# Editing a minibinder against a WXG100 family protein

The target is a WXG100 family type VII secretion target from Nocardiaceae, possibly just one domain of it.

Target sequence: MRKQMTQSRCAYRFSTLSESEAEFAVELDGLQTLATRLDGLIESIDRNVAELSAQAASVRSYWTGEAADAYTERHLAWHAAVSELTDEIFNVQARLRNAHHQYSDAVATNLRMLGRG

Starting binder: DDDEEEEEDLDEERQELLEAKLVRLEKALSEILEPGGAMLSIAVKAKKSKDKDKKDKDKEKEAAEKPLKEAAEKYLDQAVRVIEVLREILEELA

Co-folded model of the target and the binder:
Amino acid sequence: MRKQMTQSRCAYRFSTLSESEAEFAVELDGLQTLATRLDGLIESIDRNVAELSAQAASVRSYWTGEAADAYTERHLAWHAAVSELTDEIFNVQARLRNAHHQYSDAVATNLRMLGRG
Amino acid sequence: DDDEEEEEDLDEERQELLEAKLVRLEKALSEILEPGGAMLSIAVKAKKSKDKDKKDKDKEKEAAEKPLKEAAEKYLDQAVRVIEVLREILEELA
């Protein structure tokens, strides 16, 4: 059979490489999709926090006293906690983008080594 | 020989779990705006009432302030929920 030798050894290695490339492509796509999803989440958090902070400031124009001060203190603590957690999400995003870059470089390096054959 | 196929199923399950938490957070964020708006409306009404009543009675001050305290507790309860879901998201990402 005129194509058997090419398919027997090269097909096995190319099939293995194709499976590895497909796994890397799925992982890279998953990392990018998650990073994009987190971008949207951060924007949604920022919009809601800005709206809530504006409402809190407006409430203080009409409500004063010790209970109002306690409300303000708890709102400010909440705002700080959300900011810290949002910063942690942003740090995860940065790690996802870095992992994506490192995987892309590793795939390109492996293809270059095999391409020289 | 290895359990790599089960690990791939776990990764897909983890991605679905994470997405559910993201949706819960977006819902919690949208729901917190209602108590905030209610607090402002109550505060405006309470100030107008105090201006009319000459404010010589601590009892009237406490009665006008009670709806504000209740609305603030609802707002802060929802605010705690947002924090809880955010922490769950970060644990899943870890």
């Amino acid at each position: 059979m005129r194509k058997q030798m090419t398919q027997s050894r090269c097909a096995y290695r190319f099939s293995t490489l194709s499976e590895s490339e497909a796994e890397f492509a799925v992982e890279l796509d998953g990392l990018q999709t998650l990073a994009t999803r987190l971008d949207g989440l951060i924007e949604s958090i920022d919009r809601n926090v800005a709206e809530l902070s504006a409402q809190a400031a407006s409430v203080r124009s009409y409500w004063t006293g010790e209970a109002a001060d306690a409300y303000t203190e708890r709102h400010l603590a909440w705002h700080a906690a959300v900011s810290e957690l949002t910063d942690e999400i942003f740090n995860v995003q940065a790690r996802l983008r870095n992992a994506h870059h490192q995987y892309s470089d590793a795939v390109a390096t492996n293809l270059r080594m095999l391409g020289r054959g | 020989d290895d359990d790599e196929e089960e690990e791939e199923d776990l990764d897909e399950e983890r991605q679905e779990l994470l997405e559910a938490k993201l949706v819960r957070l977006e819902k919690a964020l949208s729901e917190i705006l209602e108590p905030g708006g209610a607090m402002l409306s109550i505060a405006v009404k309470a100030k107008k009432s105090k201006d009319k009543d000459k404010k010589d009675k601590d009892k009237e001050k406490e009665a006008a302030e009670k709806p504000l305290k209740e609305a603030a507790e609802k707002y802060l309860d929802q605010a705690v929920r947002v924090i809880e879901v955010l922490r769950e998201i970060l644990e899943e990402l870890a």

All structures and binding effects here come from computation, not measurement.

## Round 1: G36→S and V44→K

Both edits are in the binder's first helix, where G36 grazes the target's Q55 and V44 rests against the target's Y62. Given this pair, the model expects improved binding, so it becomes the best design so far.

S36 makes a backbone hydrogen bond to Q55, and K44 keeps the Y62 contact. Serine may steady the helix better than glycine, and lysine's long hydrocarbon stem can lie along a ring, but either edit could be responsible.

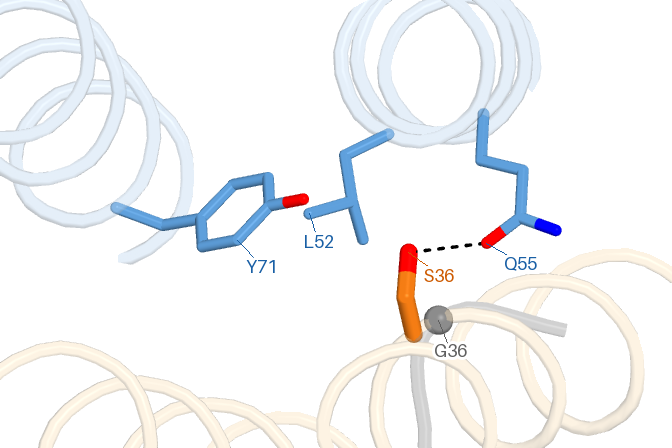
G36→S near the target's L52, Q55 and Y71, with the old side chain gray, the new one orange and target residues blue. Each close-up shows one of several predicted models, with close polar atoms joined by dashes; a bond that most other predictions lack is treated as absent in the text.

## Round 2: L25→H and A79→P

The binder's L25, in the first helix, nestles against the target's L41 and I45. Its A79, in the second, touches the target's W78 and shares a backbone hydrogen bond with it. Put simply, these edits make the binder stick far less tightly in the prediction, and both are dropped.

No reliable pose emerges, so there are no new contacts to read. Histidine brings polarity to a greasy patch and proline disrupts helices, so both are plausible culprits.

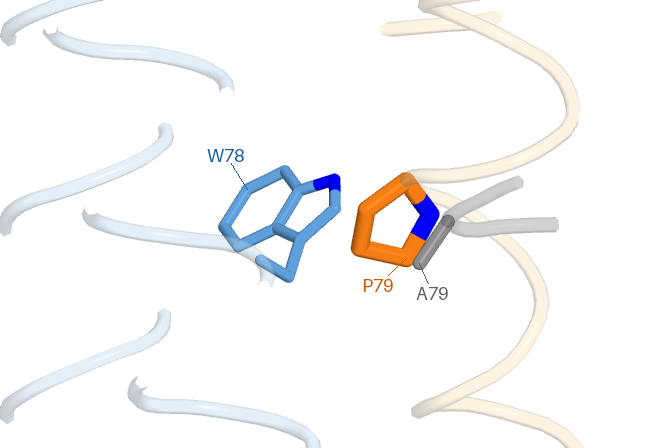
A79→P near the target's W78, with the variant laid onto the earlier design's pose.

## Round 3: M39→F and A79→Y

The binder's M39 sits among the target's V59, W63 and Y71, while A79 meets the target's W78. The predicted effect on binding is roughly neutral, and neither edit is kept.

F39 holds methionine's contacts and also reaches the target's Q55. Y79 stays on W78 and hydrogen-bonds to the target's H75. However, the binder's E26 loses its salt bridge to the target's R37, and other small contacts go too. Both rings seem to fit, with gains and losses perhaps cancelling.

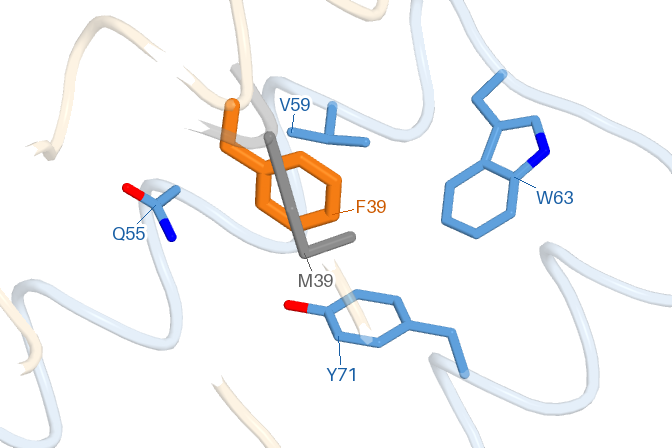
M39→F among the target's Q55, V59, W63 and Y71.

## Round 4: V82→I

The binder's V82, in the second helix, only brushes the target's W78 and V82. Applied to this binder, isoleucine is predicted to be beneficial, and the edit is carried forward.

I82 now lies firmly against W78, and the binder's L29 gains a backbone hydrogen bond to the target's N48. This lone edit earns the credit. The extra carbon probably closes a small gap beside the tryptophan ring.

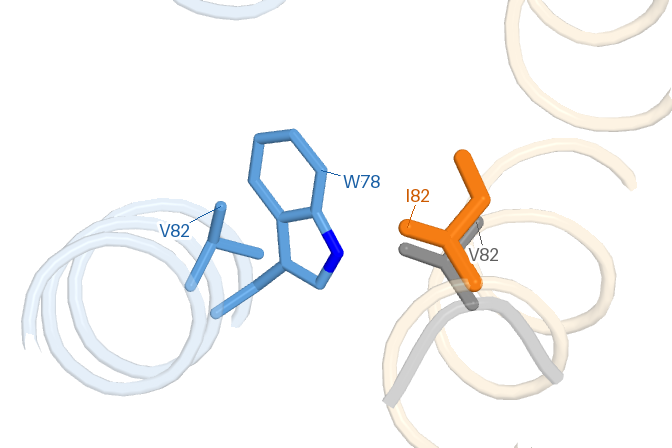
V82→I beside the target's W78 and V82.

## Round 5: K69→D

The binder's K69, in the second helix, leans on the target's A67. The variant's modelled interaction loses strength against the best design so far, so lysine stays.

D69 scarcely reaches the target's W63 and A67. The hydrogen bond from the binder's E65 to W63 disappears, as does L29's hold on the target's N48. Aspartate likely lacks the reach and nonpolar stem needed to cover A67.

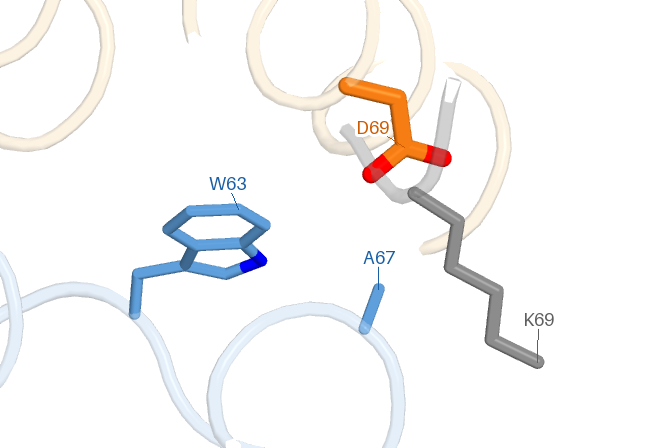
K69→D near the target's W63 and A67.

## Round 6: I32→A and L90→I

The binder's I32 contacts the target's L52, and its L90 lies across the target's L85, E88 and I89. Given these edits, the model expects essentially unaltered binding, and they are not adopted.

Both new residues keep the same partners. This suggests that position 32 needs little bulk and that position 90 accepts a reshaped side chain of the same size, though opposing effects could be hidden in the pair.

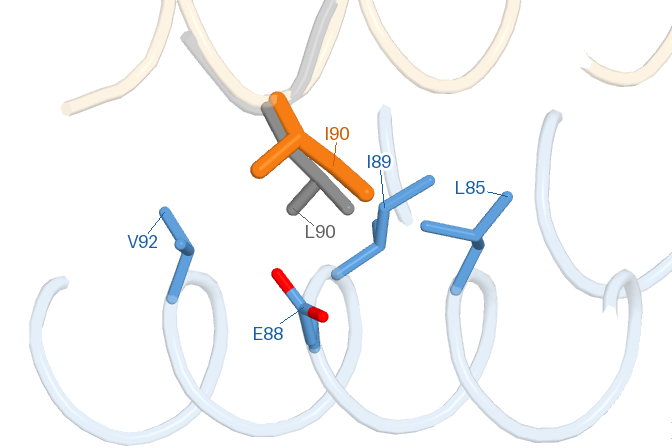
L90→I by the target's L85, E88, I89 and V92.

## Round 7: V23→Y and L86→W

The binder's V23 skims the target's R37, while L86 rests on the target's V82 and L85. In short, the pair is predicted to make the binder hold less tightly, and it is discarded.

Y23 remains peripheral. W86 reaches the target's L41, I42, I45, L85 and I89 and hydrogen-bonds to its T86, but the binder's L90 loses L85. The richer contacts don't explain the decline. Tryptophan may crowd the site, although Y23 cannot be cleared.

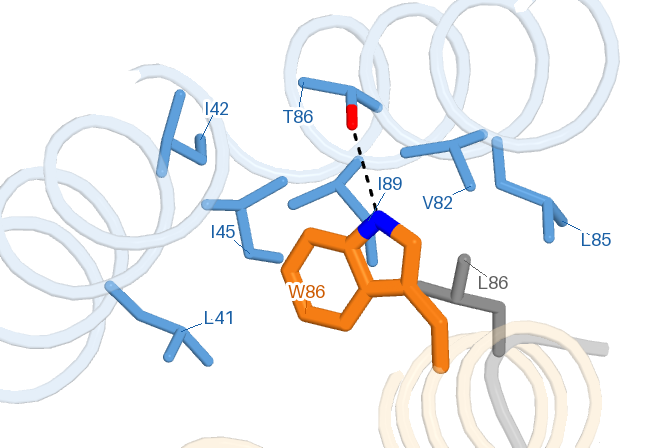
L86→W among the target's L41, I42, I45, V82, L85, T86 and I89.

## Round 8: E19→K and A43→H

The binder's E19 forms a salt bridge with the target's R37, and A43 lightly touches the target's V59, Y62 and W63. The computed effect is strongly unfavorable for binding, so neither edit stays.

K19 gives up the bridge and settles against the target's L34. H43 meets Y62 and hydrogen-bonds to the target's S58, while contacts with the target's N48 and E51 fall away. Putting a positive charge near arginine is a likely cost, and histidine may be too bulky for alanine's spot.

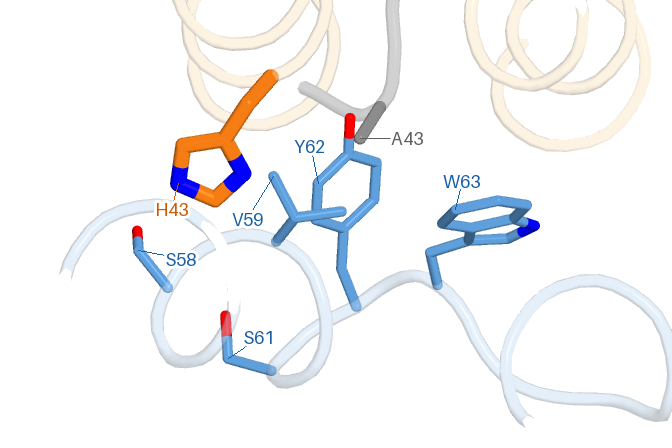
A43→H near the target's S58, V59, S61, Y62 and W63.

## Round 9: L18→H and L68→V

The binder's L18 has a glancing contact with the target's L34, and L68 presses on the target's W63. In this binder, the pair is predicted to be highly detrimental, and it is set aside.

The pose shifts. H18 hydrogen-bonds to the target's E88 and touches its L85, while V68 meets the target's V59 instead of W63. The binder's E19 loses its salt bridge, and L25 leaves the target's L41 and I45. The new hydrogen bond apparently cannot repay these losses, whichever edit triggers the move.

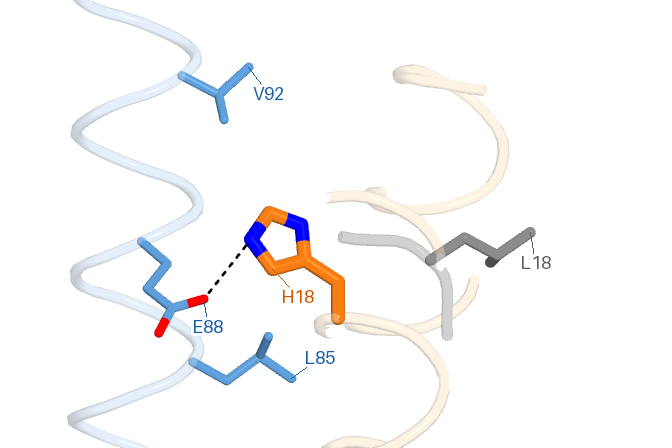
L18→H near the target's L85, E88 and V92, with the old binder laid onto the new pose.

## Round 10: A43→S and L86→T

The binder's A43 sits at the fringe of the target's V59, Y62 and W63, and L86 covers the target's V82 and L85. The predicted interaction is much weaker than that of the best design so far, and both edits are rejected.

S43 contacts Y62, while T86 keeps L85 but loses V82. Both edits bring a hydroxyl to a largely nonpolar surface and suit a helix less well than the residues they replace. Either could contribute.

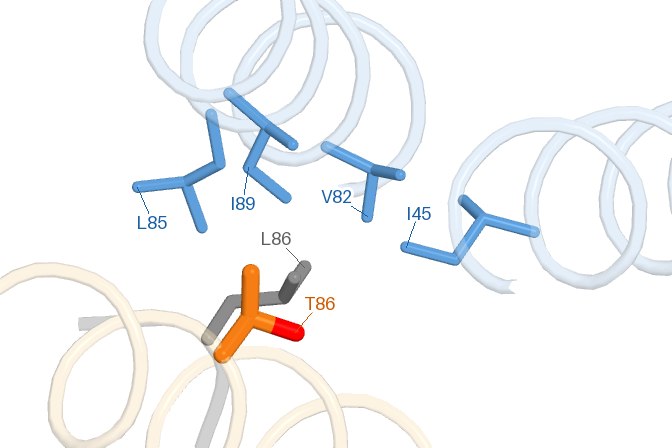
L86→T near the target's I45, V82, L85 and I89.

## Round 11: E19→K and L90→F

The binder's E19 pairs with the target's R37, and L90 spans the target's L85, E88 and I89. With both replaced, the model expects diminished binding, so the originals remain.

K19 again trades the salt bridge for the target's L34. F90 reaches the target's V92 but leaves L85, as does the binder's I83. The ring may disturb the packing around L85, though its effect cannot be separated from the charge reversal.

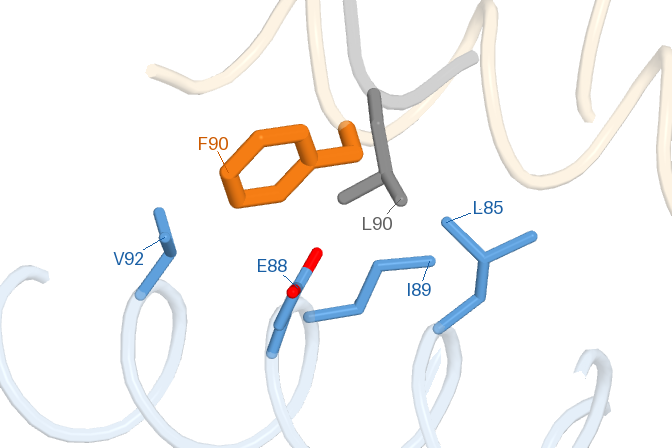
L90→F beside the target's L85, E88, I89 and V92.

## Round 12: L25→V and L68→I

The binder's L25 lies on the target's L41 and I45, and L68 on the target's W63. Put simply, the variant is predicted to stick about as well as before, and it is not taken forward.

V25 only grazes L41, but the binder's L86 picks up I45 while letting go of the target's V82, which may compensate. I68 stays on W63, unlike the shorter valine in round 9, suggesting that a leucine-sized side chain suits this spot.

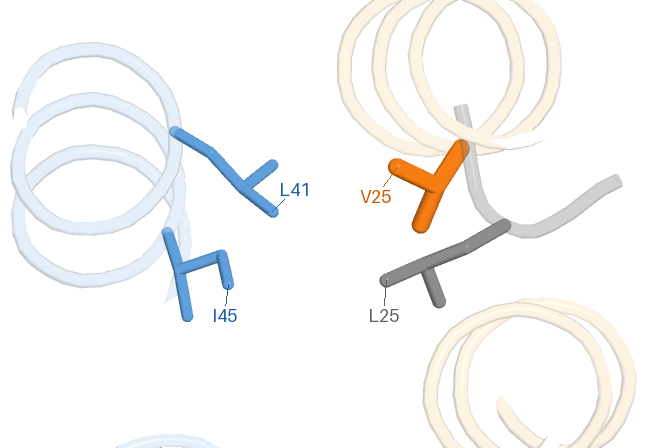
L25→V near the target's L41 and I45.

## Round 13: L68→F

This edit enlarges the binder's L68, which sits against the target's W63. The predicted effect on binding is very unfavorable, so leucine is retained.

F68 touches the target's V59 as well as W63, but the binder's E65 loses its hydrogen bond to W63. With no second edit involved, the cost belongs to phenylalanine. Its rigid ring probably fits poorly in a space that accepts leucine or isoleucine.

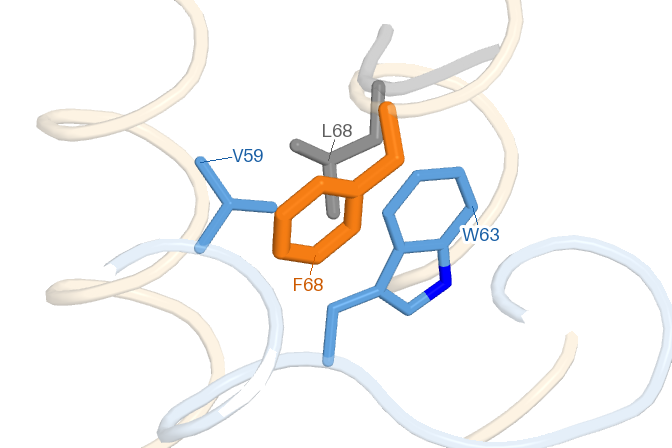
L68→F against the target's V59 and W63.

## Round 14: L76→Y

The binder's L76, midway along the second helix, lies against the target's R74. Here tyrosine is predicted to do great harm to binding, and it is dropped.

Y76 still meets R74, but the pose moves. The binder's E65 and A72 lose their interactions with the target's W63, and L25 loses the target's I45. The larger side chain seems to fit only by displacing the binder.

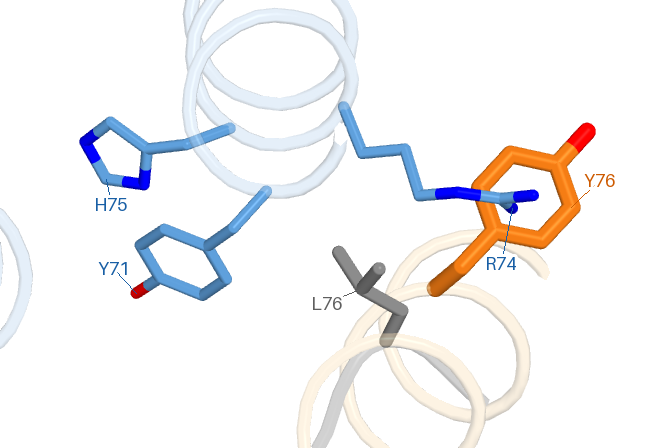
L76→Y near the target's Y71, R74 and H75.

## Round 15: L76→R and I83→T

The binder's L76 flanks the target's R74, while I83 is tucked among the target's W78, A81, V82 and L85. The variant's computed interaction falls far below that of the best design so far, so neither edit is kept.

The binder takes a different pose, with R76 just brushing the target's A77 and T83 its L85. Arginine may be repelled by R74, and threonine is probably too small and polar for isoleucine's hydrophobic niche. Their shares of the loss are unknown.

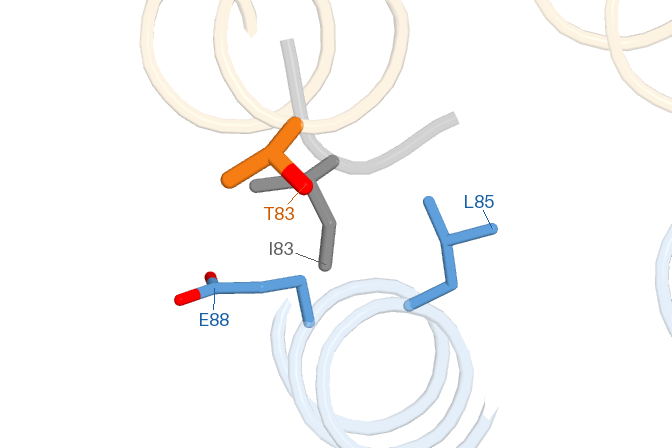
I83→T near the target's L85 and E88, with the old binder laid onto the new pose.

## Round 16: L18→E and L90→F

The binder's L18 makes faint contact with the target's L34, and L90 rests across the target's L85, E88 and I89. Given these edits, the model expects greatly diminished binding, and both are discarded.

E18 remains marginal, while F90 touches E88 and the target's V92 but neither L85 nor I89. The binder's I83 again loses L85, which supports the idea that phenylalanine unsettles this patch. Glutamate may add a cost of its own that the contacts don't reveal.

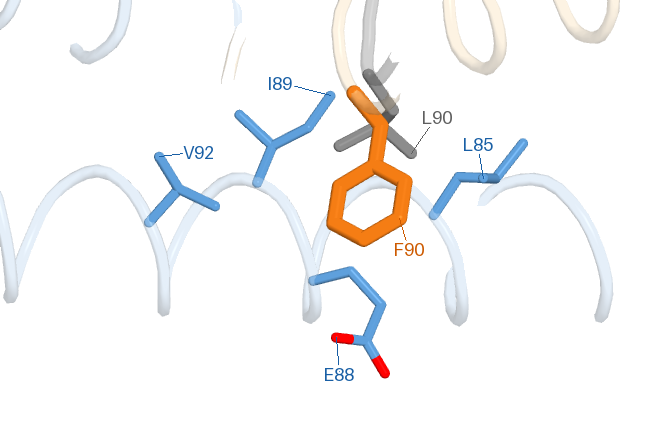
L90→F with the target's L85, E88, I89 and V92.

## Round 17: L33→K and A79→L

The binder's L33 contacts the target's E51 and L52, and A79 contacts the target's W78. In short, the pair is predicted to make the binder stick more tightly, and it becomes the best design so far.

K33 only skims the target's N48 and E51. L79 keeps the W78 interactions and extends to the target's H75, while the binder's Y75 and L76 settle against the target's H75 and Y71, respectively. Leucine plausibly fills space along these rings, and lysine may benefit from E51's negative charge, although no salt bridge appears. Neither edit is tested alone.

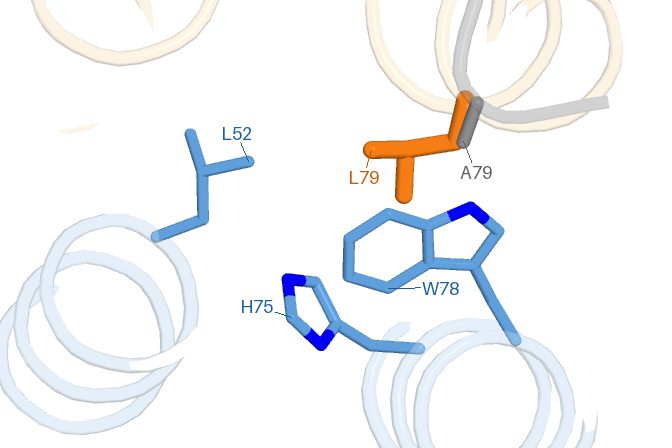
A79→L near the target's L52, H75 and W78.

## Round 18: L93→M

The binder's L93, at the end of the second helix, meets the target's L34, L38 and V92. The predicted effect of methionine is about neutral, so leucine stays.

M93 keeps L38 and V92, and the binder's L18 takes over the L34 contact. A flexible hydrophobic side chain of similar size appears to serve equally well.

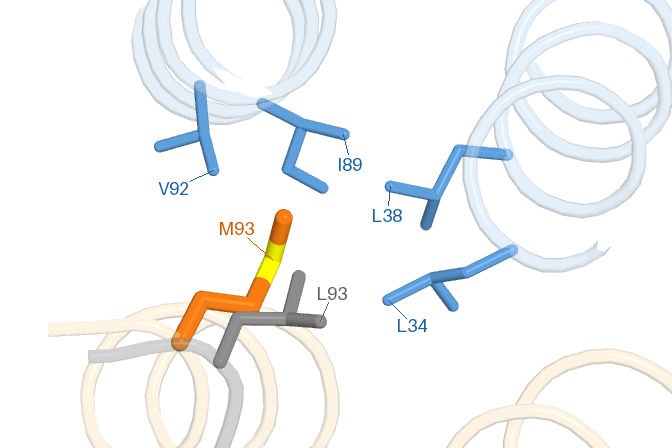
L93→M among the target's L34, L38, I89 and V92.

## The resulting design

The best design overall is the one from round 17, carrying L33→K, G36→S, V44→K, A79→L and V82→I. It is predicted to bind far better than the starting binder, with a confidently modelled interface.

Final sequence: DDDEEEEEDLDEERQELLEAKLVRLEKALSEIKEPSGAMLSIAKKAKKSKDKDKKDKDKEKEAAEKPLKEAAEKYLDQLVRIIEVLREILEELA

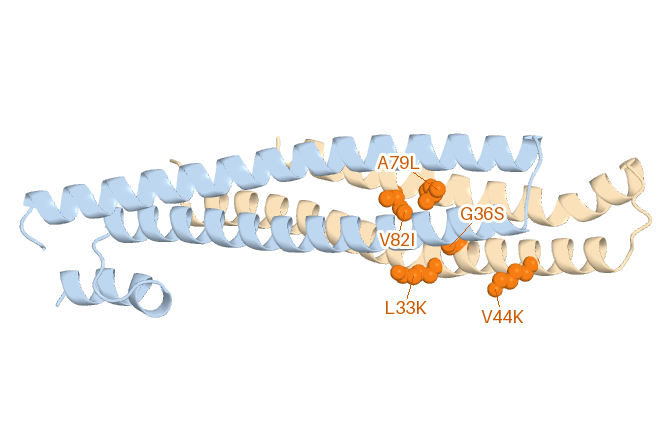
The whole final complex, with the target pale blue, the binder pale orange and side chains that differ from the start as orange spheres.

## What this target wants from a binder

The predictions favor two helices presenting mostly medium-sized hydrophobic side chains. The binder's L79, I82 and I83 surround the target's W78, while L86 and L90 join I83 on the patch around the target's L85. The binder's L22 and L25 cover the target's L41, and M39, L40 and L68 meet the region from its V59 to W63. Modest growth beside W78 looks useful, most clearly with isoleucine at binder position 82.

Around this core, the predictions favor keeping the binder's E19 opposite the target's R37, E65 hydrogen-bonded to its W63 and the long K69 over its A67. The binder's Y75 also hydrogen-bonds to the target's H75, and E73 pairs with its R74, though neither is edited. Binder positions 25, 32 and 93 appear tolerant of some nonpolar alternatives.

The clearest things to avoid are phenylalanine at binder position 68, tyrosine at 76 and aspartate at 69, each of which weakens predicted binding on its own. Paired edits also argue, less firmly, against large rings at 86 and 90, proline at 79, and polar replacements at 18, 25, 43, 83 and 86. Extra contacts do not reliably help, so the predictions favor filling small gaps while preserving the pose.